The target is a carrier domain-containing protein from Hymenobacter.

Target sequence: MLPIQQQVYSYLPIRSTFTTKLASSSRFSEDLGMDQTDFFELVIRLENLYHVRIPDIELEQVRTADQLISCLNDQVVGQRWGCSLLMA

Starting nanobody (VHH), numbered sequentially along the chain: QVQLVESGGGLVQAGGSLRLSCAASGLTGFTLYMGWFRQAPGKEREFVAAIGYNGSTDYADSVKGRFTISRDNSKNTQYLQMNSLKPEDTAVYYCAAVELLSLPGFVTELYWGQGTQVTVSS

A model of the two together, with the target as the first chain:
């Protein structure tokens, strides 16, 4: 499975990656031209891929790829380490 | 140094086919997308087709159903099969690649080939 950062970038609008130099600080709406529907479709695809759910309150604060990557990584890491930490 | 090398261009009669190839070398990061753009004389460069690492594709409306893009990730090489060619497909075709650089705060870099001429005679 690709690293989370590469997975998030692989679901962004393809044509935008050829016309705009993107960074993880790039904003979904202002820099990538994604509307709310595009954003929620992206989130749902990633949630399903990793079998996690990002709380709605956290999603309301997400504007950029690095913020989404951070939220997603916390859910994925918490799921893995939660089981391991309880066994210690 | 990154180098994109196109091949397969040339002269073909309308209704014919060509297959373009583009080999990338010198990429050190993750090659996120590969694609083709074209520029006819007196016009702006336009998107033709692109393919992602996961095999997802996008095509300009003017080429859908006639052109097929593919990639071999192990060779960092992409191919454009162009069928049912029309005189309006005449252009310089540029190979492009988008690399995702693994830095704190990821960034993309875009690379271009030198271009290959495709000429479709009526």
């Amino acid at each position: 499975m690709l690293p989370i950062q590469q997975q998030v970038y692989s679901y962004l609008p393809i044509r935008s990656t050829f016309t705009t130099k993107l960074a993880s600080s790039s904003r979904f709406s202002e820099d990538l031209g994604m509307d709310q529907t595009d954003f929620f479709e992206l989130v749902i695809r990633l949630e399903n891929l990793y079998h996690v759910r990002i709380p709605d309150i956290e999603l309301e604060q997400v504007r950029t790829a690095d913020q989404l990557i951070s939220c997603l990584n916390d859910q994925v890491v918490g799921q893995r380490w939660g089981c391991s930490l309880l066994m210690a | 140094q990154v180098q994109l090398v196109e091949s397969g261009g040339g002269l073909v009669q309308a209704g014919g086919s060509l297959r373009l190839s583009c080999a990338a070398s010198g990429l050190t990061g993750f090659t996120l997308y590969m694609g083709w753009f074209r520029q006819a004389p007196g016009k702006e460069r336009e998107f033709v087709a692109a393919i992602g690492y996961n095999g997802s594709t996008d095509y300009a409306d003017s080429v859908k159903g006639r052109f097929t893009i593919s990639r071999d990730n192990s060779k960092n090489t992409q191919y454009l099969q162009m069928n049912s060619l029309k005189p309006e497909d005449t252009a310089v075709y540029y190979c492009a690649a988008v690399e995702l650089l693994s830095l704190p705060g990821f960034v993309t870099e875009l690379y271009w080939g030198q271009g290959t001429q495709v000429t479709v005679s009526s």

All structures and binding outcomes here come from computation, not measurement.

## Variant 1: Ser56 to Arg

Ser56, in the binder's CDR2, only grazes target Ile14. With Arg in its place, the nanobody is predicted to bind far better, and this variant becomes the working design.

Arg56 hydrogen-bonds to the backbone of target Ser10 and Leu12 and lies against Tyr11 and Ile14. These gains apparently outweigh both the nearby positive charge of target Arg45 and the loss of a backbone hydrogen bond between binder Phe106 and target Ser24.

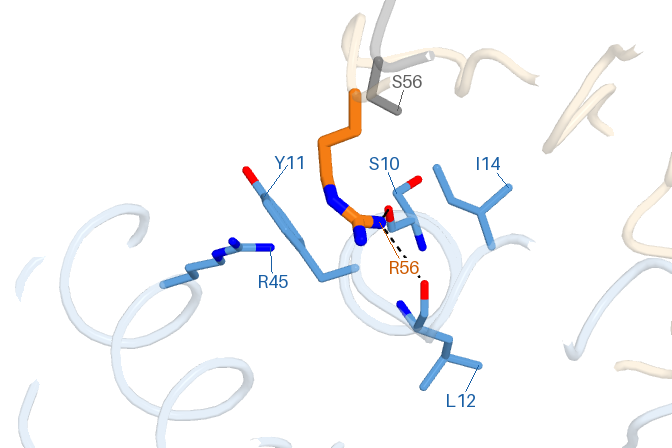
Ser56 to Arg, with the old side chain in gray, the new one in orange, and target Ser10, Tyr11, Leu12, Ile14 and Arg45 in blue. Throughout, dashed lines are the polar contacts of just the one model drawn; some don't hold up in repeat predictions, and the text doesn't count them.

## Variant 2: Arg56 to Asn

A shorter, neutral Asn replaces the binder's Arg56, which bonds to the backbone of target Ser10 and Leu12. The predicted effect is strongly negative, so Arg stays.

Asn56 makes only marginal contact with target Ser10 and Ile14. It is probably too short to reach the same backbone groups, and a new hydrogen bond from binder Asn54 to target Ser10 does not compensate.

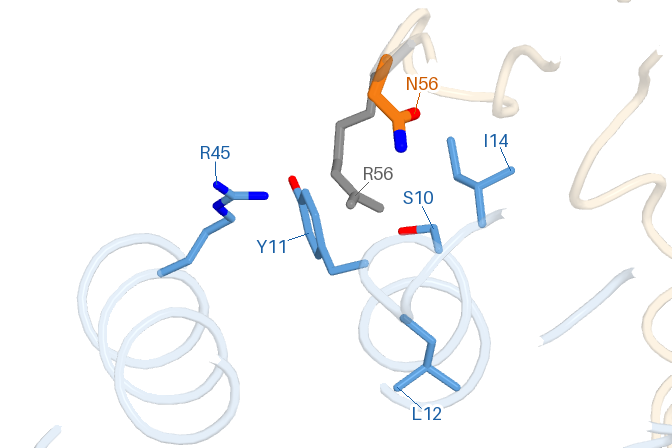
Arg56 to Asn, shown with target Ser10, Tyr11, Leu12, Ile14 and Arg45.

## Variant 3: Leu100 to Met

In the binder's CDR3, Leu100 rests against target Gln6 and Tyr9. The Met variant comes out ahead in the prediction and is carried forward with Arg56.

Met100 keeps those contacts and also reaches target Gln5. Its longer, unbranched side chain may follow this helical surface more closely than Leu can.

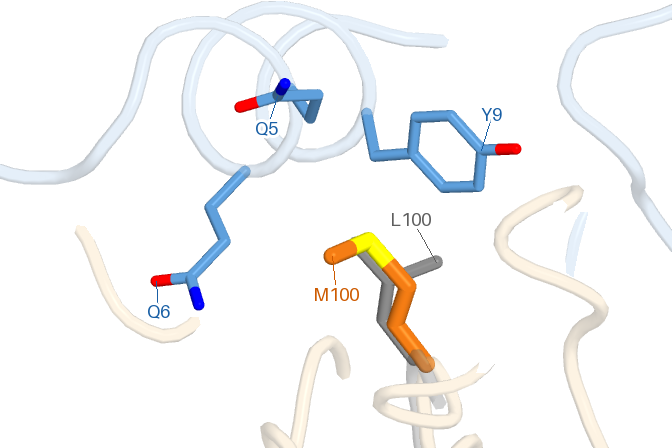
Leu100 to Met, beside target Gln5, Gln6 and Tyr9.

## Variant 4: Asn54 to Ile

Asn54 in CDR2 skims target Ser10 and Tyr11. Substituting hydrophobic Ile leaves predicted binding about the same, and the working design keeps Asn.

Ile54 sits more closely against both target residues. The added packing may merely offset the loss of a polar group at a partly polar site.

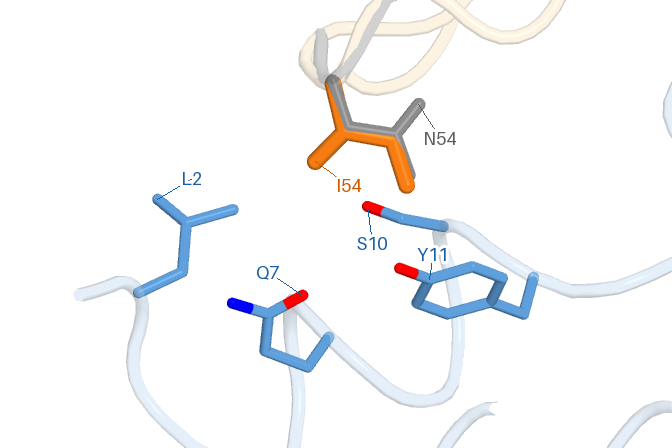
Asn54 to Ile, with target Leu2, Gln7, Ser10 and Tyr11.

## Variant 5: Arg56 to Phe

This substitution puts an aromatic ring in place of binder Arg56, which contacts target Tyr11 and Ile14 and bonds to the neighboring backbone. It is computed to be highly unfavorable and is not kept.

Phe56 leans on target Tyr11 and Arg45. The like-charge pairing is gone, but so are the hydrogen bonds, which suggests that they are worth more than any repulsion costs.

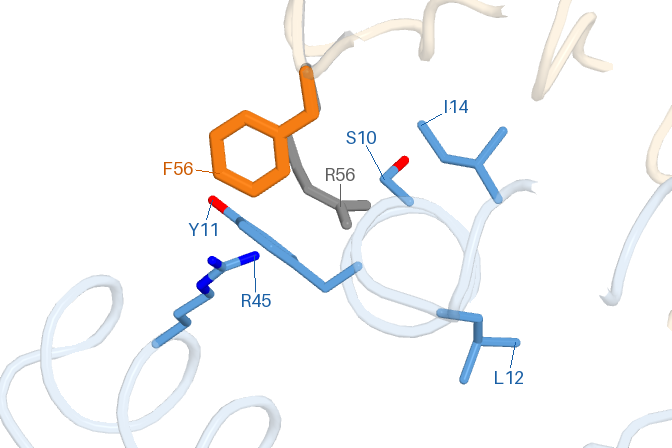
Arg56 to Phe, shown with target Ser10, Tyr11, Leu12, Ile14 and Arg45.

## Variant 6: Arg56 to Leu

Binder Arg56, which spans target Ser10, Tyr11, Leu12 and Ile14, changes to aliphatic Leu. The variant falls far behind the working design in the prediction and is dropped.

Leu56 retains only the contact with target Tyr11. It can imitate part of arginine's hydrocarbon stem, but the missing polar tip seems to be what matters.

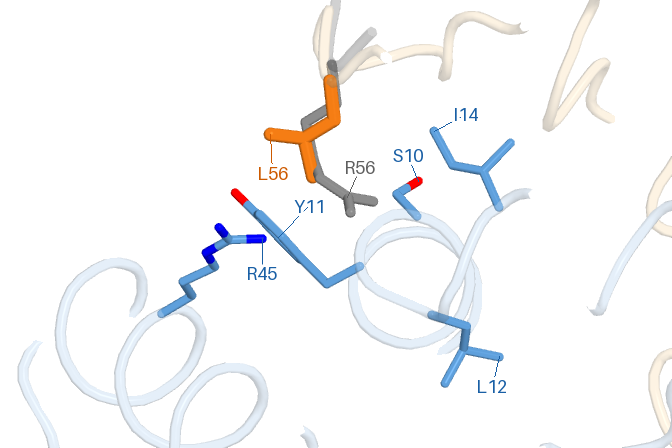
Arg56 to Leu, with target Ser10, Tyr11, Leu12, Ile14 and Arg45 drawn.

## Variant 7: Arg56 to Val

Small, beta-branched Val takes the place of Arg56, the binder's link from CDR2 to the backbone of target Ser10 and Leu12. This is predicted to destabilize the complex greatly, and Arg is retained.

Val56 scarcely reaches target Ile14 and Arg45. Binder Tyr33 also loses its packing with target Ser10, and binder Gly105 loses a hydrogen bond to target Ser24. The likely main cause is that Val has neither the length nor the donor groups of Arg.

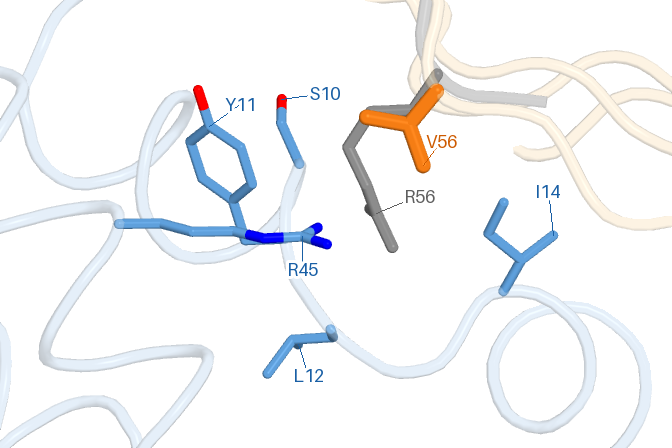
Arg56 to Val, alongside target Ser10, Tyr11, Leu12, Ile14 and Arg45.

## Variant 8: Arg56 to Lys

Lys preserves the positive charge of binder Arg56 while changing the group that bonds to target Ser10 and Leu12. The variant is predicted to bind worse, though by less than the Asn, Phe, Leu and Val variants, and it is set aside.

Lys56 touches target Ile14 and remains near Arg45, without the backbone hydrogen bonds. Binder Tyr33 also loses its bond to target Tyr9 and its packing with Ser10. A long, positive side chain appears to recover some of the benefit, while the full effect probably needs arginine's guanidinium group, which donates hydrogen bonds in several directions.

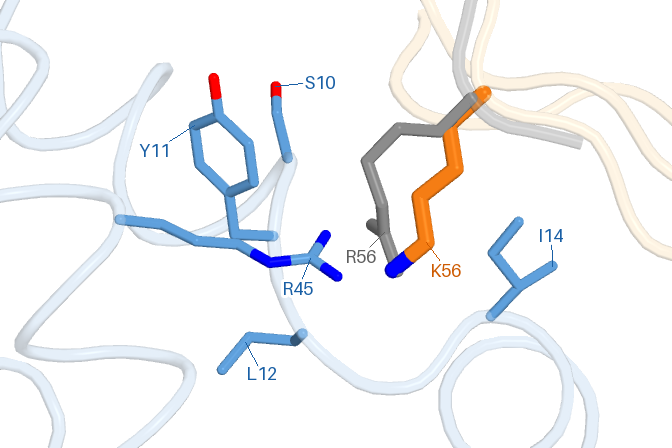
Arg56 to Lys, shown with target Ser10, Tyr11, Leu12, Ile14 and Arg45.

## Variant 9: Phe106 to Tyr

Phe106 in CDR3 lies against target Gln5 and Tyr9, and its backbone hydrogen-bonds to Tyr9. The change to Tyr is computed to be roughly neutral, so Phe stays.

Tyr106 preserves these contacts and adds a hydrogen bond to target Gln5. That bond may gain little because both partners could otherwise bond to water.

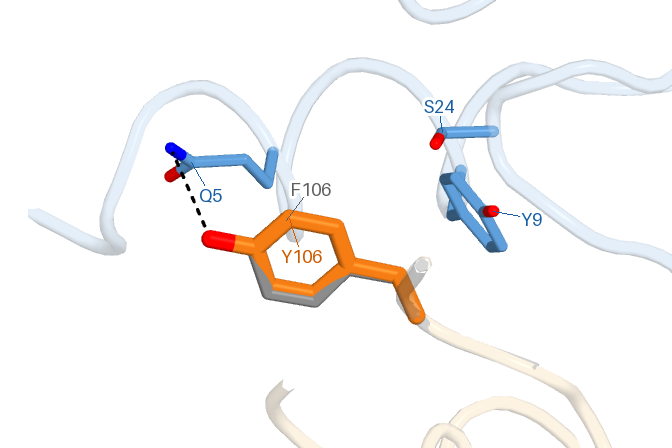
Phe106 to Tyr, with target Gln5, Tyr9 and Ser24.

## Variant 10: Phe30 to Ser

Phe30 in CDR1 covers target Leu2 and Gln6. Reducing it to a small, polar Ser has a negative predicted effect, and the working design is unchanged.

Ser30 has no persistent contact with the target. Binder Leu32 loses touch with target Ser10, while binder Asn54 gains a bond to that residue's backbone. Removing the ring's hydrophobic packing is the simplest explanation.

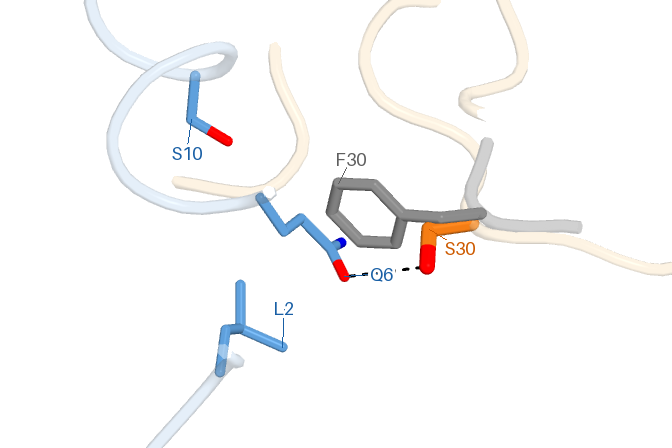
Phe30 to Ser, shown with target Leu2, Gln6 and Ser10.

## Variant 11: Leu32 to Phe

Leu32, also in CDR1, contacts target Tyr9 and Ser10. The larger Phe is predicted to stabilize the complex, and it joins Arg56 and Met100 in the working design.

Phe32 bridges target Tyr9 and Thr17. Elsewhere in the binder, Tyr33 gains packing with target Leu12 but loses its bond to the Tyr9 backbone, Asn54 bonds to the backbone of target Ser10, and Phe106 meets target Ser24. The ring plausibly fills the space better, although these surrounding adjustments may contribute.

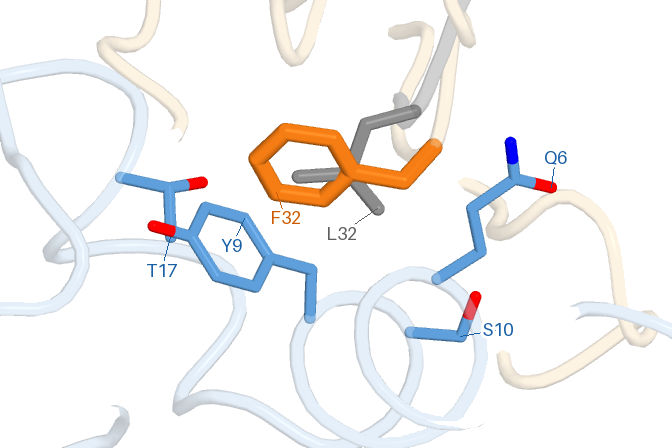
Leu32 to Phe, among target Gln6, Tyr9, Ser10 and Thr17.

## Variant 12: Tyr59 to Trp

Tyr59 in CDR2 hydrogen-bonds to target Arg15 through its own backbone. The bulkier Trp comes out about level in the prediction and is not adopted.

Trp59 makes the same bond. Neither side chain engages the target, which probably explains the indifference.

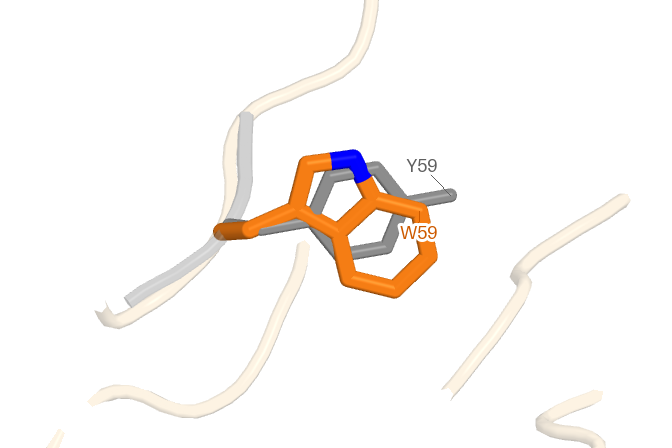
Tyr59 to Trp, with no target residue near enough to be drawn.

## Variant 13: Gly105 to Tyr

The backbone of Gly105 in CDR3 hydrogen-bonds to target Ser24. Introducing Tyr is computed to be unfavorable, so Gly remains.

Tyr105 loses that bonding and finds no lasting contact of its own, while binder Val107 shifts from target Lys21 to Ala23. The loop may need glycine's small size or conformational freedom to approach Ser24.

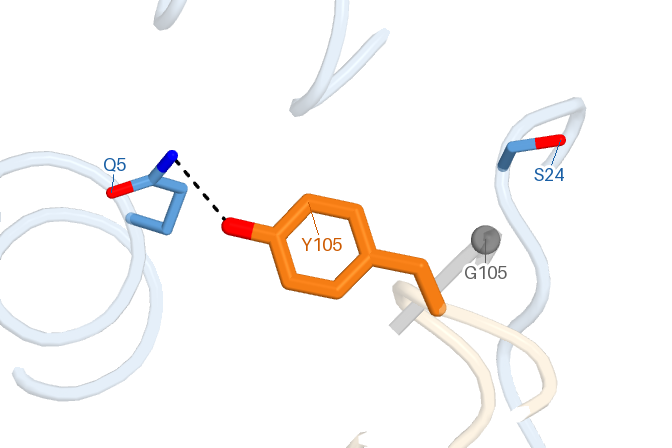
Gly105 to Tyr, with target Gln5 and Ser24.

## Variant 14: Tyr53 to Pro

Tyr53 in CDR2 rests on target Leu2. With Pro here, the nanobody is predicted to bind much worse, and the substitution is discarded.

Pro53 contacts target Ser10 instead. Binder Phe30 also loses target Leu2, and binder Phe32 loses target Tyr9 and Thr17. New contacts from binder Tyr33, Phe106 and Val107 do not make up for this. Proline removes the aromatic ring and constrains the backbone, and either change could unsettle the adjacent CDR1.

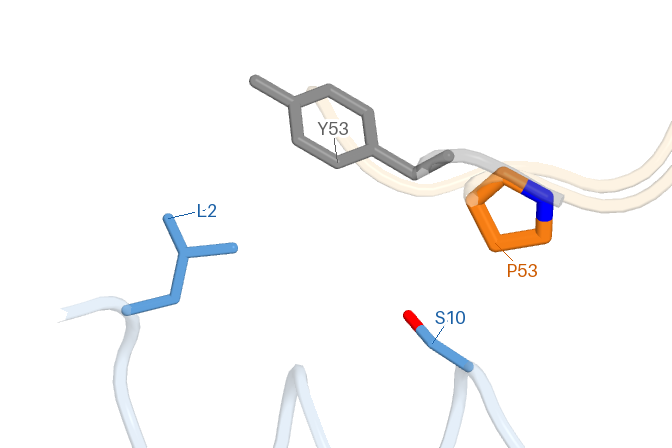
Tyr53 to Pro, shown with target Leu2 and Ser10.

## Variant 15: Tyr59 to His

Binder Tyr59, whose backbone bonds to target Arg15, changes to the smaller His. Predicted binding is essentially unchanged, and Tyr is kept.

The bond persists with His59, as it does with Trp. This supports the view that the position contributes through its main chain, at least among these ring-bearing residues.

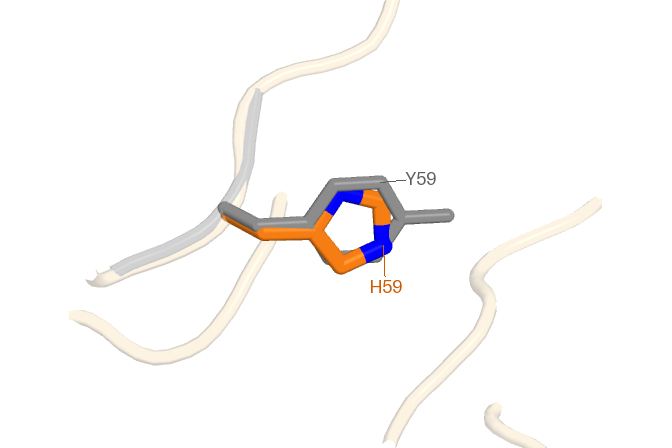
Tyr59 to His, with no target residue within drawing range.

## Variant 16: Phe30 to Ser alongside Phe32

Binder Phe30 still contacts target Leu2 and Gln6, and Ser now replaces it in a working design that contains Phe32. The variant comes out far behind in the prediction, so Phe30 stays.

Ser30 again has no stable partner on the target. Binder Phe32 loses target Thr17, and binder Tyr33 trades its contacts with target Leu12 for contacts with Tyr9, while binder Phe106 picks up target Ala23. The penalty is larger than with Leu32, perhaps because Phe30 helps support the CDR1 arrangement that accompanies Phe32.

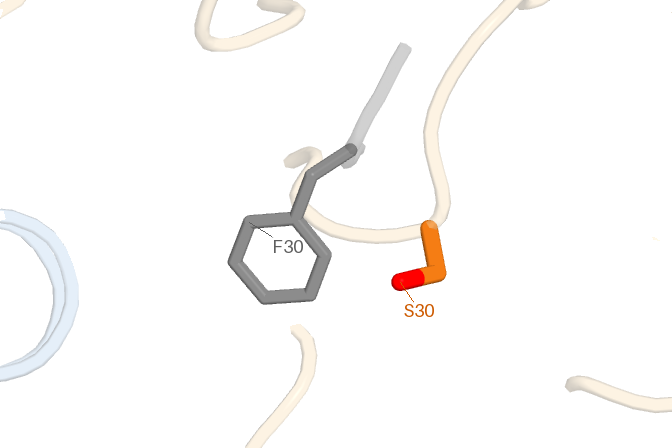
Phe30 to Ser, with the old binder superimposed on the new pose and no target residue close enough to show.

## Variant 17: Met100 to Phe

Met100 in CDR3 runs along target Gln5, Gln6 and Tyr9. The predicted effect of a rigid Phe ring here is strongly negative, and the working design keeps Met.

Phe100 gives up target Gln5 and Gln6 and sits against Tyr9 and Thr17, the very contacts that binder Phe32 now loses. Binder Tyr33 also loses packing with target Leu12. The two Phe rings seem to compete for one site, a cost that new contacts from binder Thr31, Tyr33 and Val107 do not offset.

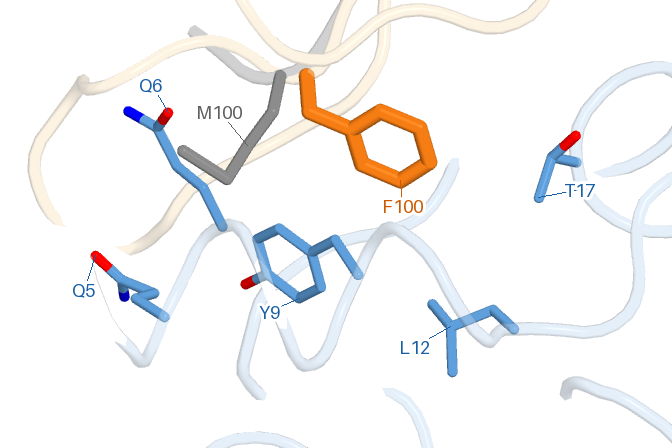
Met100 to Phe, with target Gln5, Gln6, Tyr9, Leu12 and Thr17.

## Variant 18: Val107 to Ile

Val107 in CDR3 touches target Lys21. Lengthening it to Ile makes no appreciable difference to the prediction, and Val is retained.

Ile107 leaves target Lys21 and only brushes Leu22 and Ala23, suggesting that the Val contact contributes little.

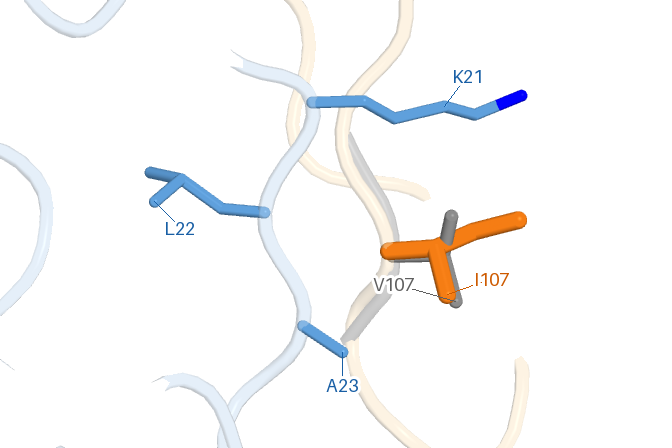
Val107 to Ile, beside target Lys21, Leu22 and Ala23.

## The final design

The best design overall is variant 11, which combines Ser56 to Arg, Leu100 to Met and Leu32 to Phe. It is predicted to bind far better than the starting nanobody, and its interface is modelled with confidence.

Final sequence: QVQLVESGGGLVQAGGSLRLSCAASGLTGFTFYMGWFRQAPGKEREFVAAIGYNGRTDYADSVKGRFTISRDNSKNTQYLQMNSLKPEDTAVYYCAAVEMLSLPGFVTELYWGQGTQVTVSS

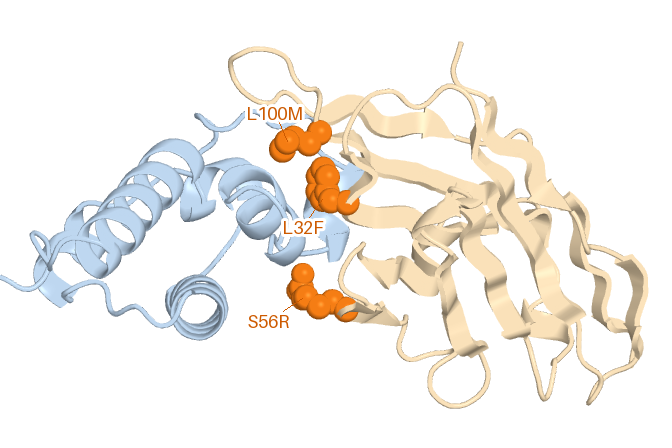
The whole final complex, with the target in pale blue, the binder in pale orange, and side chains that differ from the start as orange spheres.

## What the target wants from a binder

The predictions favor Arg at binder position 56, where it reaches the backbone of target Ser10 and Leu12, despite the nearby Arg45. They also favor a fitted hydrophobic surface on the binder: Phe30 and Tyr53 over target Leu2, Phe32 between target Tyr9 and Thr17, and flexible Met100 along target Gln5, Gln6 and Tyr9. Gly at binder position 105 suits the close approach to target Ser24.

Other modelled contacts are not tested by substitution. Binder Tyr33 bonds to the same stretch of backbone as Arg56 and joins Phe37, Ala50, Ala96, Val98 and Leu110 around target Phe18. Binder Asp58 and Glu109 form salt bridges with target Arg15 and Lys21, respectively, and binder Thr108 bonds to the backbone of target Leu22.

The substitutions tried at binder positions 54, 59, 106 and 107 are computed to be about neutral, even when they add a contact. The predictions argue against replacing Arg56, even with Lys, and against shrinking Phe30 to Ser, placing Pro at 53, or introducing a bulky ring at 100 or 105.